# Designing a minibinder for an IS200-like transposase domain

Our target is a transposase IS200-like domain-containing protein from the Bacteroidota/Chlorobiota group.

Target sequence: MKYKYYKQFRLPYYNYASTNLYFVTICTYRRQEIFGKVLNGKINLSDEGKCVEDSWKMIPVVTNYADIDAFVIMPNHIHGIIAINNPDEPRELPTKAFSVRKRSLSNVVRNFKTAVTTKIRKLKNDNEYPVWQSRFYDRIIRNEKELNAIRNYIINNPTKWEEERNNPENLLM

Starting binder: MIEFRFDVSKARFKRLLALFLEFKKRNPDAKLYIGRDKDSGKLKLRVIFRWNDEIYYIEVIER

Here is the predicted structure of the unmutated complex.
């Protein structure tokens, strides 16, 4: 099943703090290619990209309800799988609750973005350097078949970089 | 200071230890202590580090 059919839609009653696997895509400000370069189908991380990798890998250390699975750092975006484990959180909420829950996917991504921004601003000696777009794309992973398809998409992303780069309408897929 | 403690599987314990050792290479002020919990005898990782302008004190217990 193709990623683009599920992106950019958030279920109004779904609890993004509930136990599940989530596929996220997080893009740089203005799609600037600051995290590295793809050479011969392989990502070669810049110093900024290494900050991203280190911060991503710290998610399960600094967040006791989150873990990571497959991920890839591309020059202007990240794809990754985040596992949330909150057994006491309901899957859906009785009303539309748009306030940020403490142990939510959004909180994990915000903390990650903040860590990367702080490190990159220090590297560039520029305390106002914009790193990220203000939002991110997410999709609930519903079953093992979908999980394996997304893992494969992530693994193959560097080999398809030039194809996607030359067609910017497909950047997020 | 942010403090928390959590119990994890053997597999996750090993993975968290490896991740923190990588973090420590780039953050030499970070502290790591490995020992056994006095009451349970379970393997325990204690880490102290700066993250997002906060000081974290974390204990990870092998289940």
């Amino acid at each position: 099943m193709k990623y683009k059919y599920y992106k950019q839609f958030r279920l109004p009653y779904y609890n993004y703090a509930s136990t599940n696997l989530y596929f996220v895509t997080i893009c740089t400000y203005r799609r600037q290619e600051i995290f590295g370069k793809v050479l011969n189908g392989k990502i070669n991380l810049s110093d900024e990209g290494k900050c991203v990798e280190d911060s991503w890998k710290m998610i399960p250390v600094v967040t006791n309800y989150a873990d990571i699975d497959a991920f890839v750092i591309m020059p202007n975006h990240i794809h990754g799988i985040i596992a949330i484990n909150n057994p006491d959180e309901p899957r859906e909420l009785p009303t539309k609750a748009f306030s940020v829950r403490k142990r939510s996917l959004s909180n994990v991504v915000r903390n990650f973005k903040t860590a990367v921004t702080t490190k990159i601003r220090k590297l560039k000696n520029d305390n106002e350097y914009p790193v990220w777009q203000s939002r991110f794309y997410d999709r609930i992973i519903r079953n093992e078949k979908e999980l394996n398809a997304i893992r494969n998409y992530i693994i193959n992303n560097p080999t398809k970089w030039e194809e996607e780069r030359n067609n910017p309408e497909n950047l997020l897929m | 200071m942010i403090e928390f403690r959590f119990d994890v599987s053997k597999a996750r314990f090993k993975r968290l230890l490896a991740l923190f050792l990588e973090f420590k290479k780039r953050n030499p002020d970070a502290k790591l202590y490995i020992g056994r919990d006095k009451d349970s005898g379970k393997l325990k990782l204690r880490v102290i580090f700066r993250w997002n302008d906060e000081i974290y004190y974390i204990e990870v217990i092998e289940r």

Nothing here is measured in a laboratory: every structure and binding effect is a computational prediction.

## The central patch and the binder's loop

We begin with F23A+W51D, predicted to bind far less tightly than the starting design, our baseline. Binder F23, on the helix, rests against target M58, while W51, on the third strand, covers target S55, M58, V62 and A115. The variant has no reliable placement on the target. Removing both rings and adding a charge probably spoils a largely hydrophobic fit, though we cannot divide the blame.

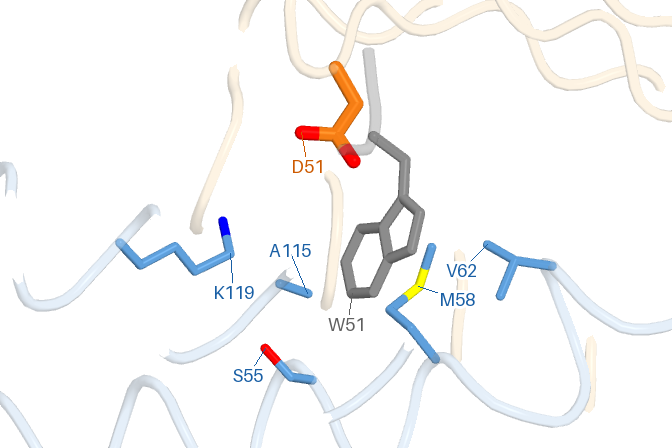
W51D overlaid on the earlier pose near target S55, M58, V62 and A115, with the old side chain gray, the new one orange and target residues blue. Here and below, any dashes link polar atoms that lie close in one sampled model; the discussion ignores those that don't recur across predictions.

Next we evaluate F20A+N52L, and the computed result is a far looser binder. Binder F20 only grazes target V61, but N52, in a loop, hydrogen-bonds to the backbone of target N111 and A115 and touches T114. The binding geometry becomes uncertain. Leucine may fit poorly so near the target's backbone, but it is not tested alone.

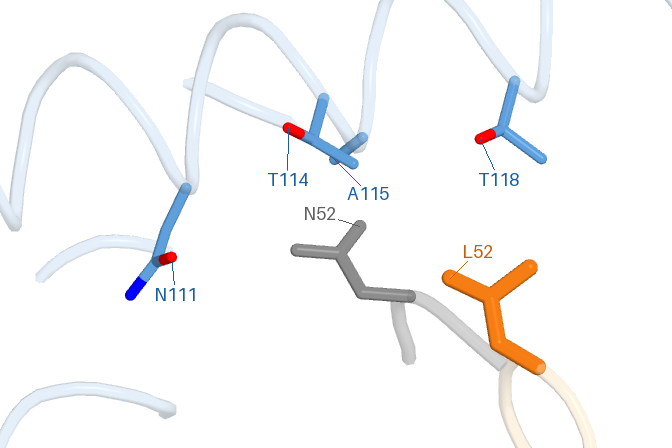
N52L overlaid on the earlier pose, beside target N111, T114, A115 and T118.

## Along the binder's helix

For R26H, the prediction is a setback. Binder R26 lies against target D54 and forms a salt bridge with it, and with histidine the model cannot settle on a complex. Histidine is shorter and mostly uncharged, so losing that bridge is a plausible cause.

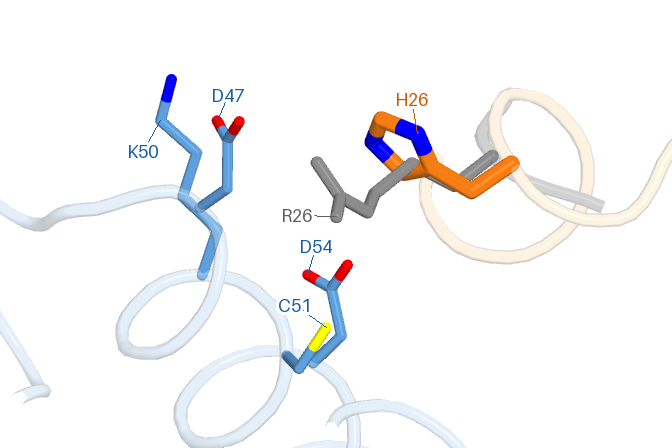
R26H with target D47, K50, C51 and D54.

With L19Y, the binder is expected to hold the target far more loosely. Binder L19 leans on target K57, and the tyrosine variant yields no trustworthy pose. The ring may be hard to accommodate among these particular neighbors, but the contacts do not tell us.

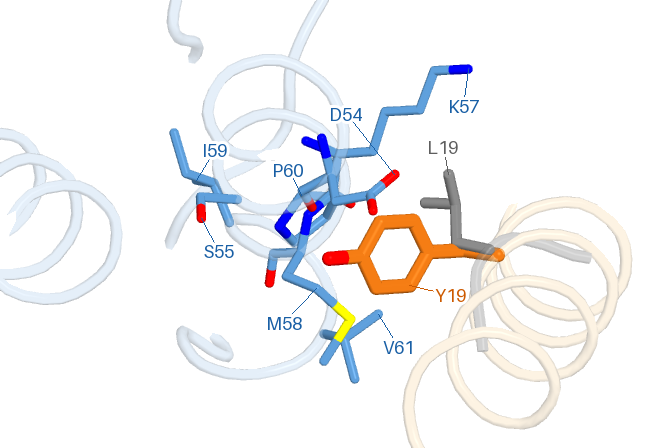
L19Y overlaid on the earlier pose, near target K57, M58, P60 and V61.

The F23Y+F49I variant is predicted to bind far more tightly. Binder Y23 keeps the contact with target M58, adds D54 and hydrogen-bonds to K119. On the third strand, F49 had covered target M58, V61 and V62, whereas I49 just brushes M58 and V62. Binder F20 now meets target M58, and R26 gains a salt bridge to target E53.

Tyrosine's hydroxyl is an attractive explanation, adding a polar bond while preserving the ring, but the smaller residue at 49 may matter too. We carry both changes into the baseline.

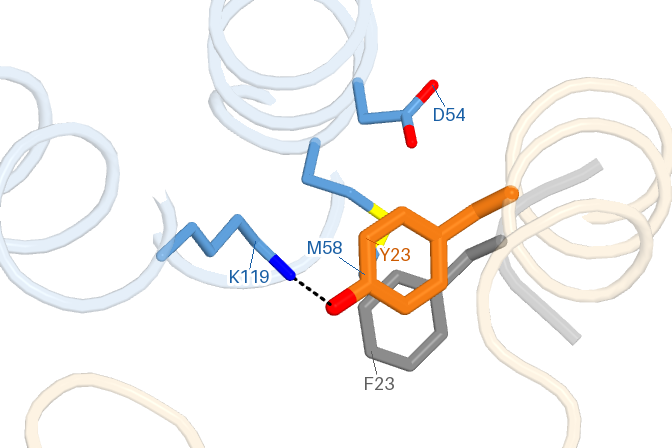
F23Y with target D54, M58 and K119.

Now we try L19E+I49W and get a far looser binder in the model. Binder L19 had contacted target K57 and P60, and I49 had skimmed M58 and V62. Afterward, no placement is dependable. Charge beside the proline or bulk in the central patch could each be responsible.

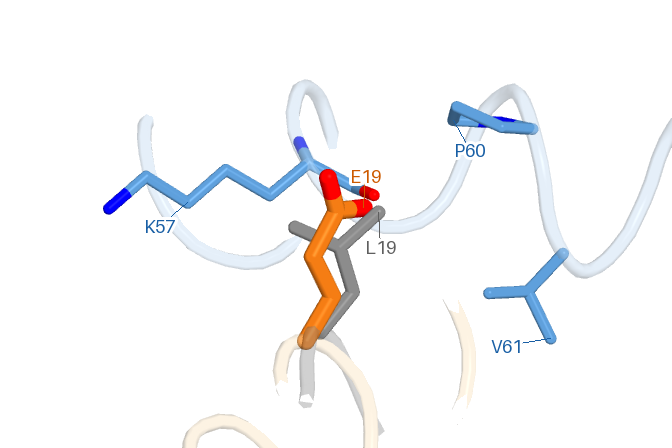
L19E overlaid on the earlier pose, beside target K57, P60 and V61.

F6R+L19Y amounts to a large predicted setback. Binder F6, on the first strand, sits against target N64, and L19 against K57 and P60. This variant also lacks a credible pose. Since L19Y fared badly on the starting design, we cannot single out the arginine.

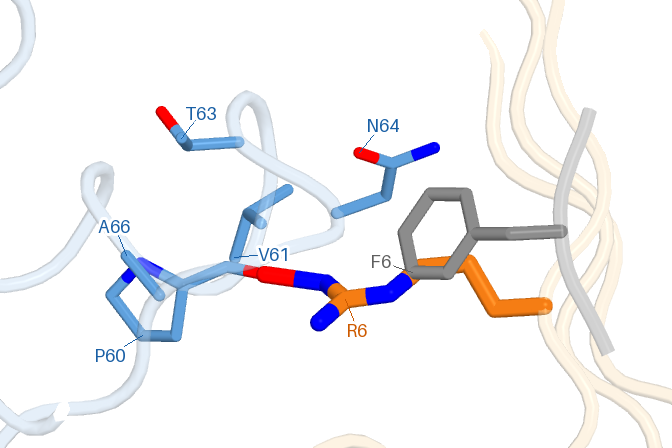
F6R near target P60, V61, T63, N64 and A66.

## The loop beside target T114

As for F20A+N52A, the model has it binding more tightly. Binder A20 retains only a trace of the phenylalanine's contact with target M58. A52 gives up the backbone hydrogen bonds and nestles against target N111, T114 and A115. Meanwhile, binder L19 trades target K57 for V61, and binder D53 gains a hydrogen bond to target T118.

So those backbone bonds appear dispensable, and smaller side chains may let the surfaces settle together. F20A fared badly alongside N52L, which hints that size at 52 matters, although that baseline was different. Both alanines go forward.

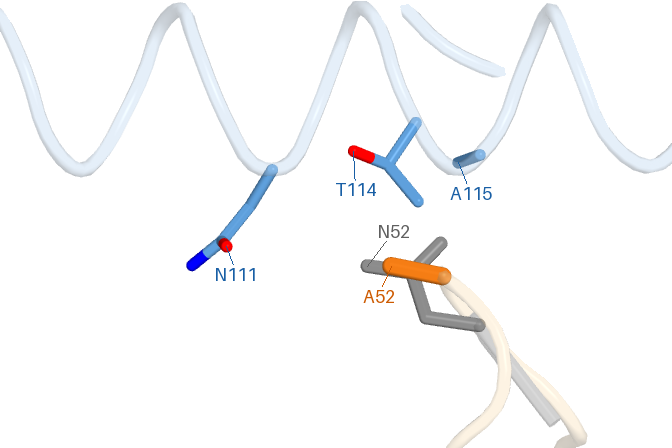
N52A against target N111, T114 and A115.

## Charged and aromatic positions on the helix

The R12L+R15L variant is computed to bind far less tightly. Binder R12 only skims target P60 and A66 here, but R15 forms a salt bridge with target D67. With leucines, the pose becomes doubtful, perhaps because neither can offer that aspartate a polar partner.

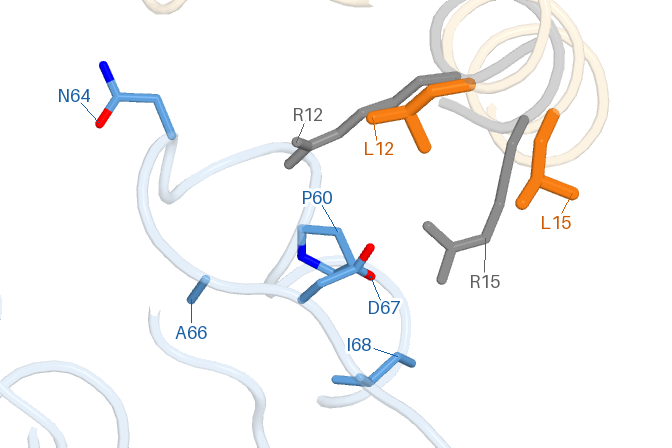
R12L+R15L overlaid on the earlier pose, near target P60, A66 and D67.

We turn to R12Y+Y23H, a far looser binder by prediction. It replaces the lightly engaged R12 along with Y23, which contacts target D54 and M58 and hydrogen-bonds to K119. No convincing complex emerges. Histidine may be too short to do tyrosine's job, though the change at 12 clouds that inference.

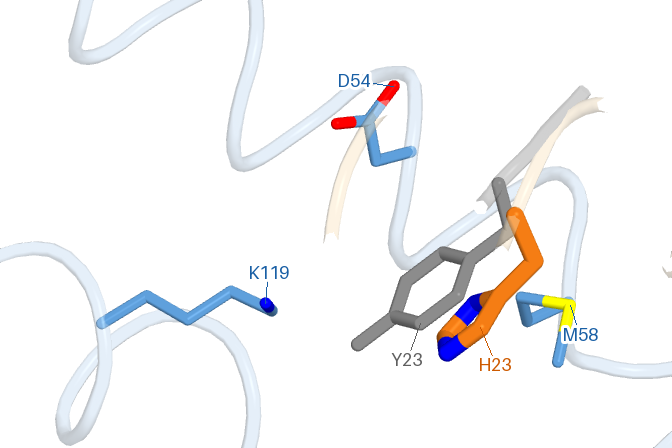
Y23H overlaid on the earlier pose, beside target D54, M58 and K119.

For Y23W+R26E, the computed verdict is a large setback. Binder W23 still touches target D54, M58 and K119, but the hydrogen bond is gone. R26 had lain along target K50 and bridged to E53 and D54, whereas E26 scarcely reaches D54. Binder N27 also loses its hydrogen bond to target D54. Notice that the ring contacts survive while polar bonds disappear, and an acid now faces acids, which likely contributes.

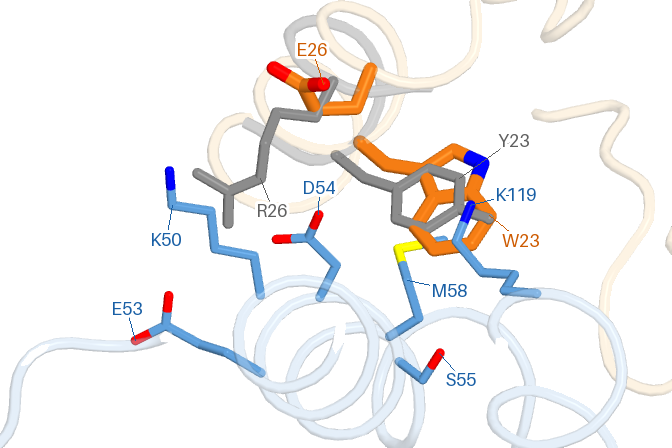
Y23W+R26E with target K50, E53, D54, M58 and K119.

## The loop and the fourth strand

With A52S+I58Q, predicted binding is far looser. Binder A52 had fitted against target N111, T114 and A115, while serine makes only glancing contact with T114 and T118. On the fourth strand, Q58 keeps isoleucine's contact with target V62 and adds a hydrogen bond to the V61 backbone. However, binder F4 loses target V62, and binder D53 loses its bond to T118. The new bond apparently cannot offset the disturbed fit.

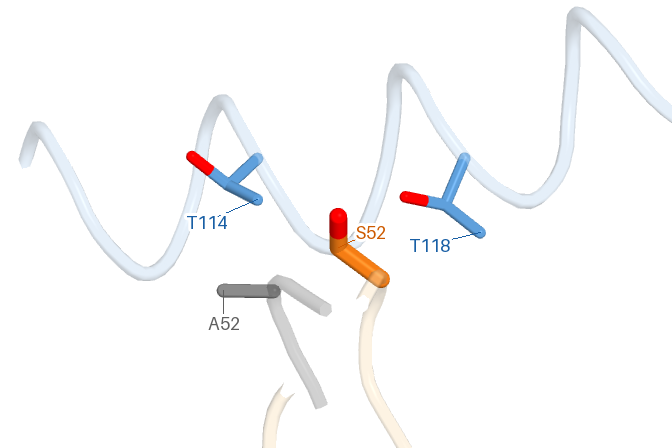
A52S near target T114 and T118, with the old binder overlaid on the new pose.

## The helix facing target K57 and P60

The R15Y+E22W variant is predicted to bind about as tightly as the baseline. Binder R15's salt bridge with target D67 becomes a tyrosine hydrogen bond, plus contact with P60. E22's bridge with target K57 gives way to a tryptophan lying across target E53, D54 and K57. Broader contact seems to balance the lost charge pairs, and we keep the baseline.

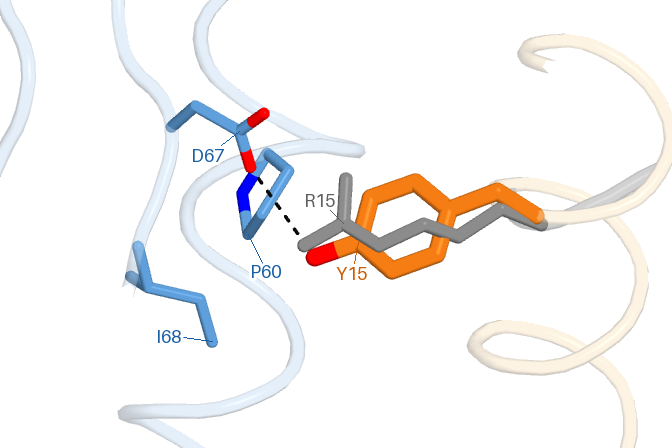
R15Y with target P60, D67 and I68.

Evaluating A20Y+Y23E gives us a far looser modelled binder. It puts a ring at binder position 20, by target M58, and removes the ring at 23 that spans target D54, M58 and K119. The pose is unresolved. Glutamate may be repelled by D54 and cover M58 poorly, while crowding at 20 is also possible.

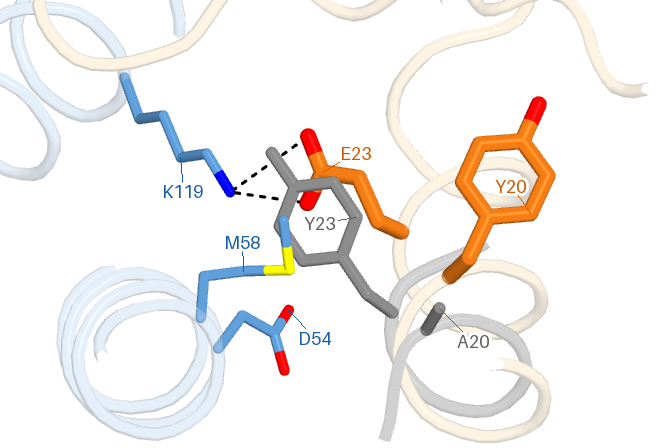
A20Y+Y23E near target D54, M58 and K119.

For L19Y on this baseline, the prediction is an improvement. Binder L19 touched target V61, whereas the tyrosine spreads over K57, P60 and I68. Binder R12 regains a hydrogen bond to the target A66 backbone. There are costs: binder R26 loses its bridge to target E53, and binder E22 comes close to the like-charged target D54.

Remember that this same change fared very badly on the starting design. The intervening changes, perhaps the trimming of neighboring F20, may give the ring room. We carry L19Y forward.

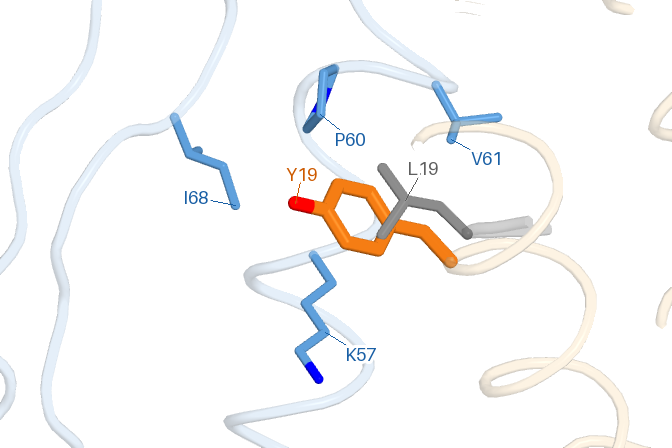
L19Y with target K57, P60, V61 and I68.

## Around target V62 and K119

With D53N+I58F, expected binding is about the same. In the binder's loop, D53 now only brushes target T114 and T118, and asparagine forms a hydrogen bond to T118. Binder F58 extends isoleucine's contact with target V62 to V61. The contacts do not explain why these additions bring no clear gain, and the baseline stands.

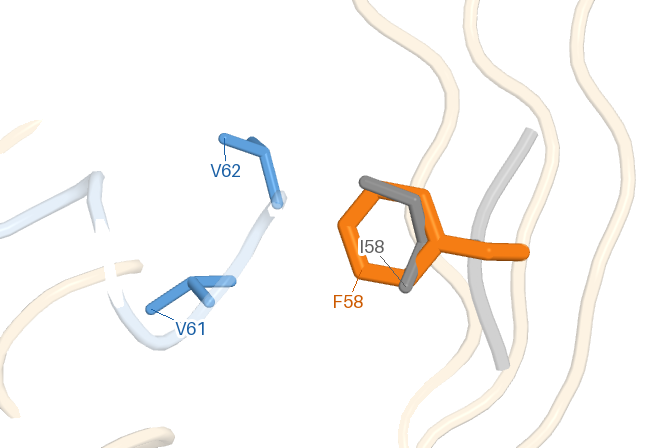
I58F beside target V61 and V62.

The N27I+I49L variant is also computed to bind about as tightly. Binder loop residue 27 exchanges a hydrogen bond to target K119 for nonpolar contact, and L49 sits more firmly on target V62 than isoleucine did. Binder Y23 loses its own bond to K119. The gains and losses may cancel, and we adopt neither change.

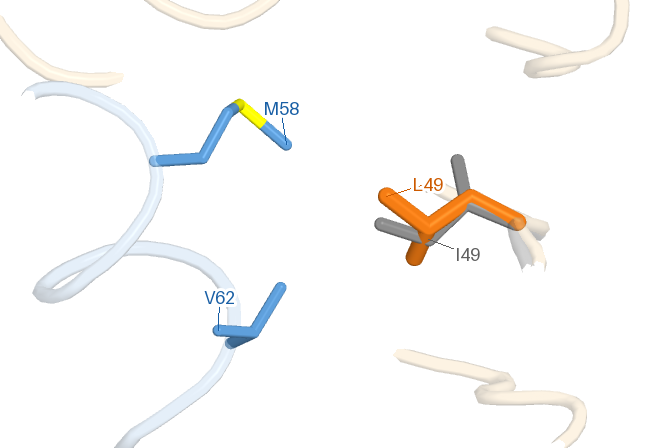
I49L beside target M58 and V62.

## The whole interface

Our best design carries L19Y+F20A+F23Y+F49I+N52A. It is predicted to bind far more tightly than the start, with a confidently modelled interface.

Final binder: MIEFRFDVSKARFKRLLAYALEYKKRNPDAKLYIGRDKDSGKLKLRVIIRWADEIYYIEVIER

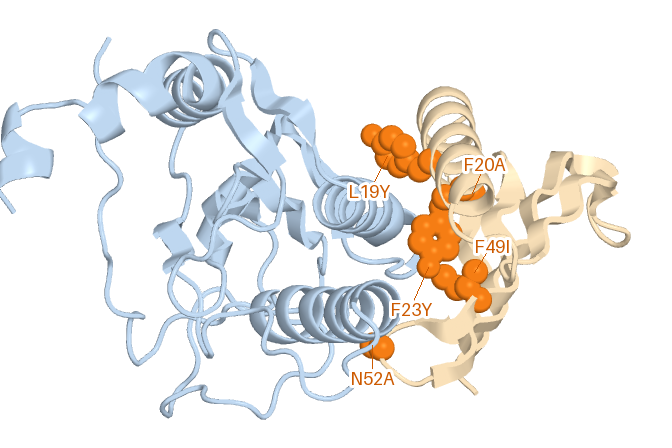
The final complex, with the target pale blue, the binder pale orange and side chains that differ from the start as orange spheres.

So what does this target want? The predictions favor hydrophobic cover over target M58, P60, V61 and V62, supplied by binder F4, L16, Y19, Y23, W51, Y56 and I58, with F6 alongside at target N64. Tyrosine suits binder position 23, though its bond to target K119 is not always needed, and suits 19 in the right surroundings. Those rings go with alanines at 20 and 52 and a medium aliphatic residue at 49.

At the edges, the predictions favor binder R26 opposite target D54, and polar partners at binder positions 12 and 15 for target D67. They argue against acids at binder positions 19, 23, 26 and 51, and against leucine or serine at 52, although each of those warnings comes from a paired change.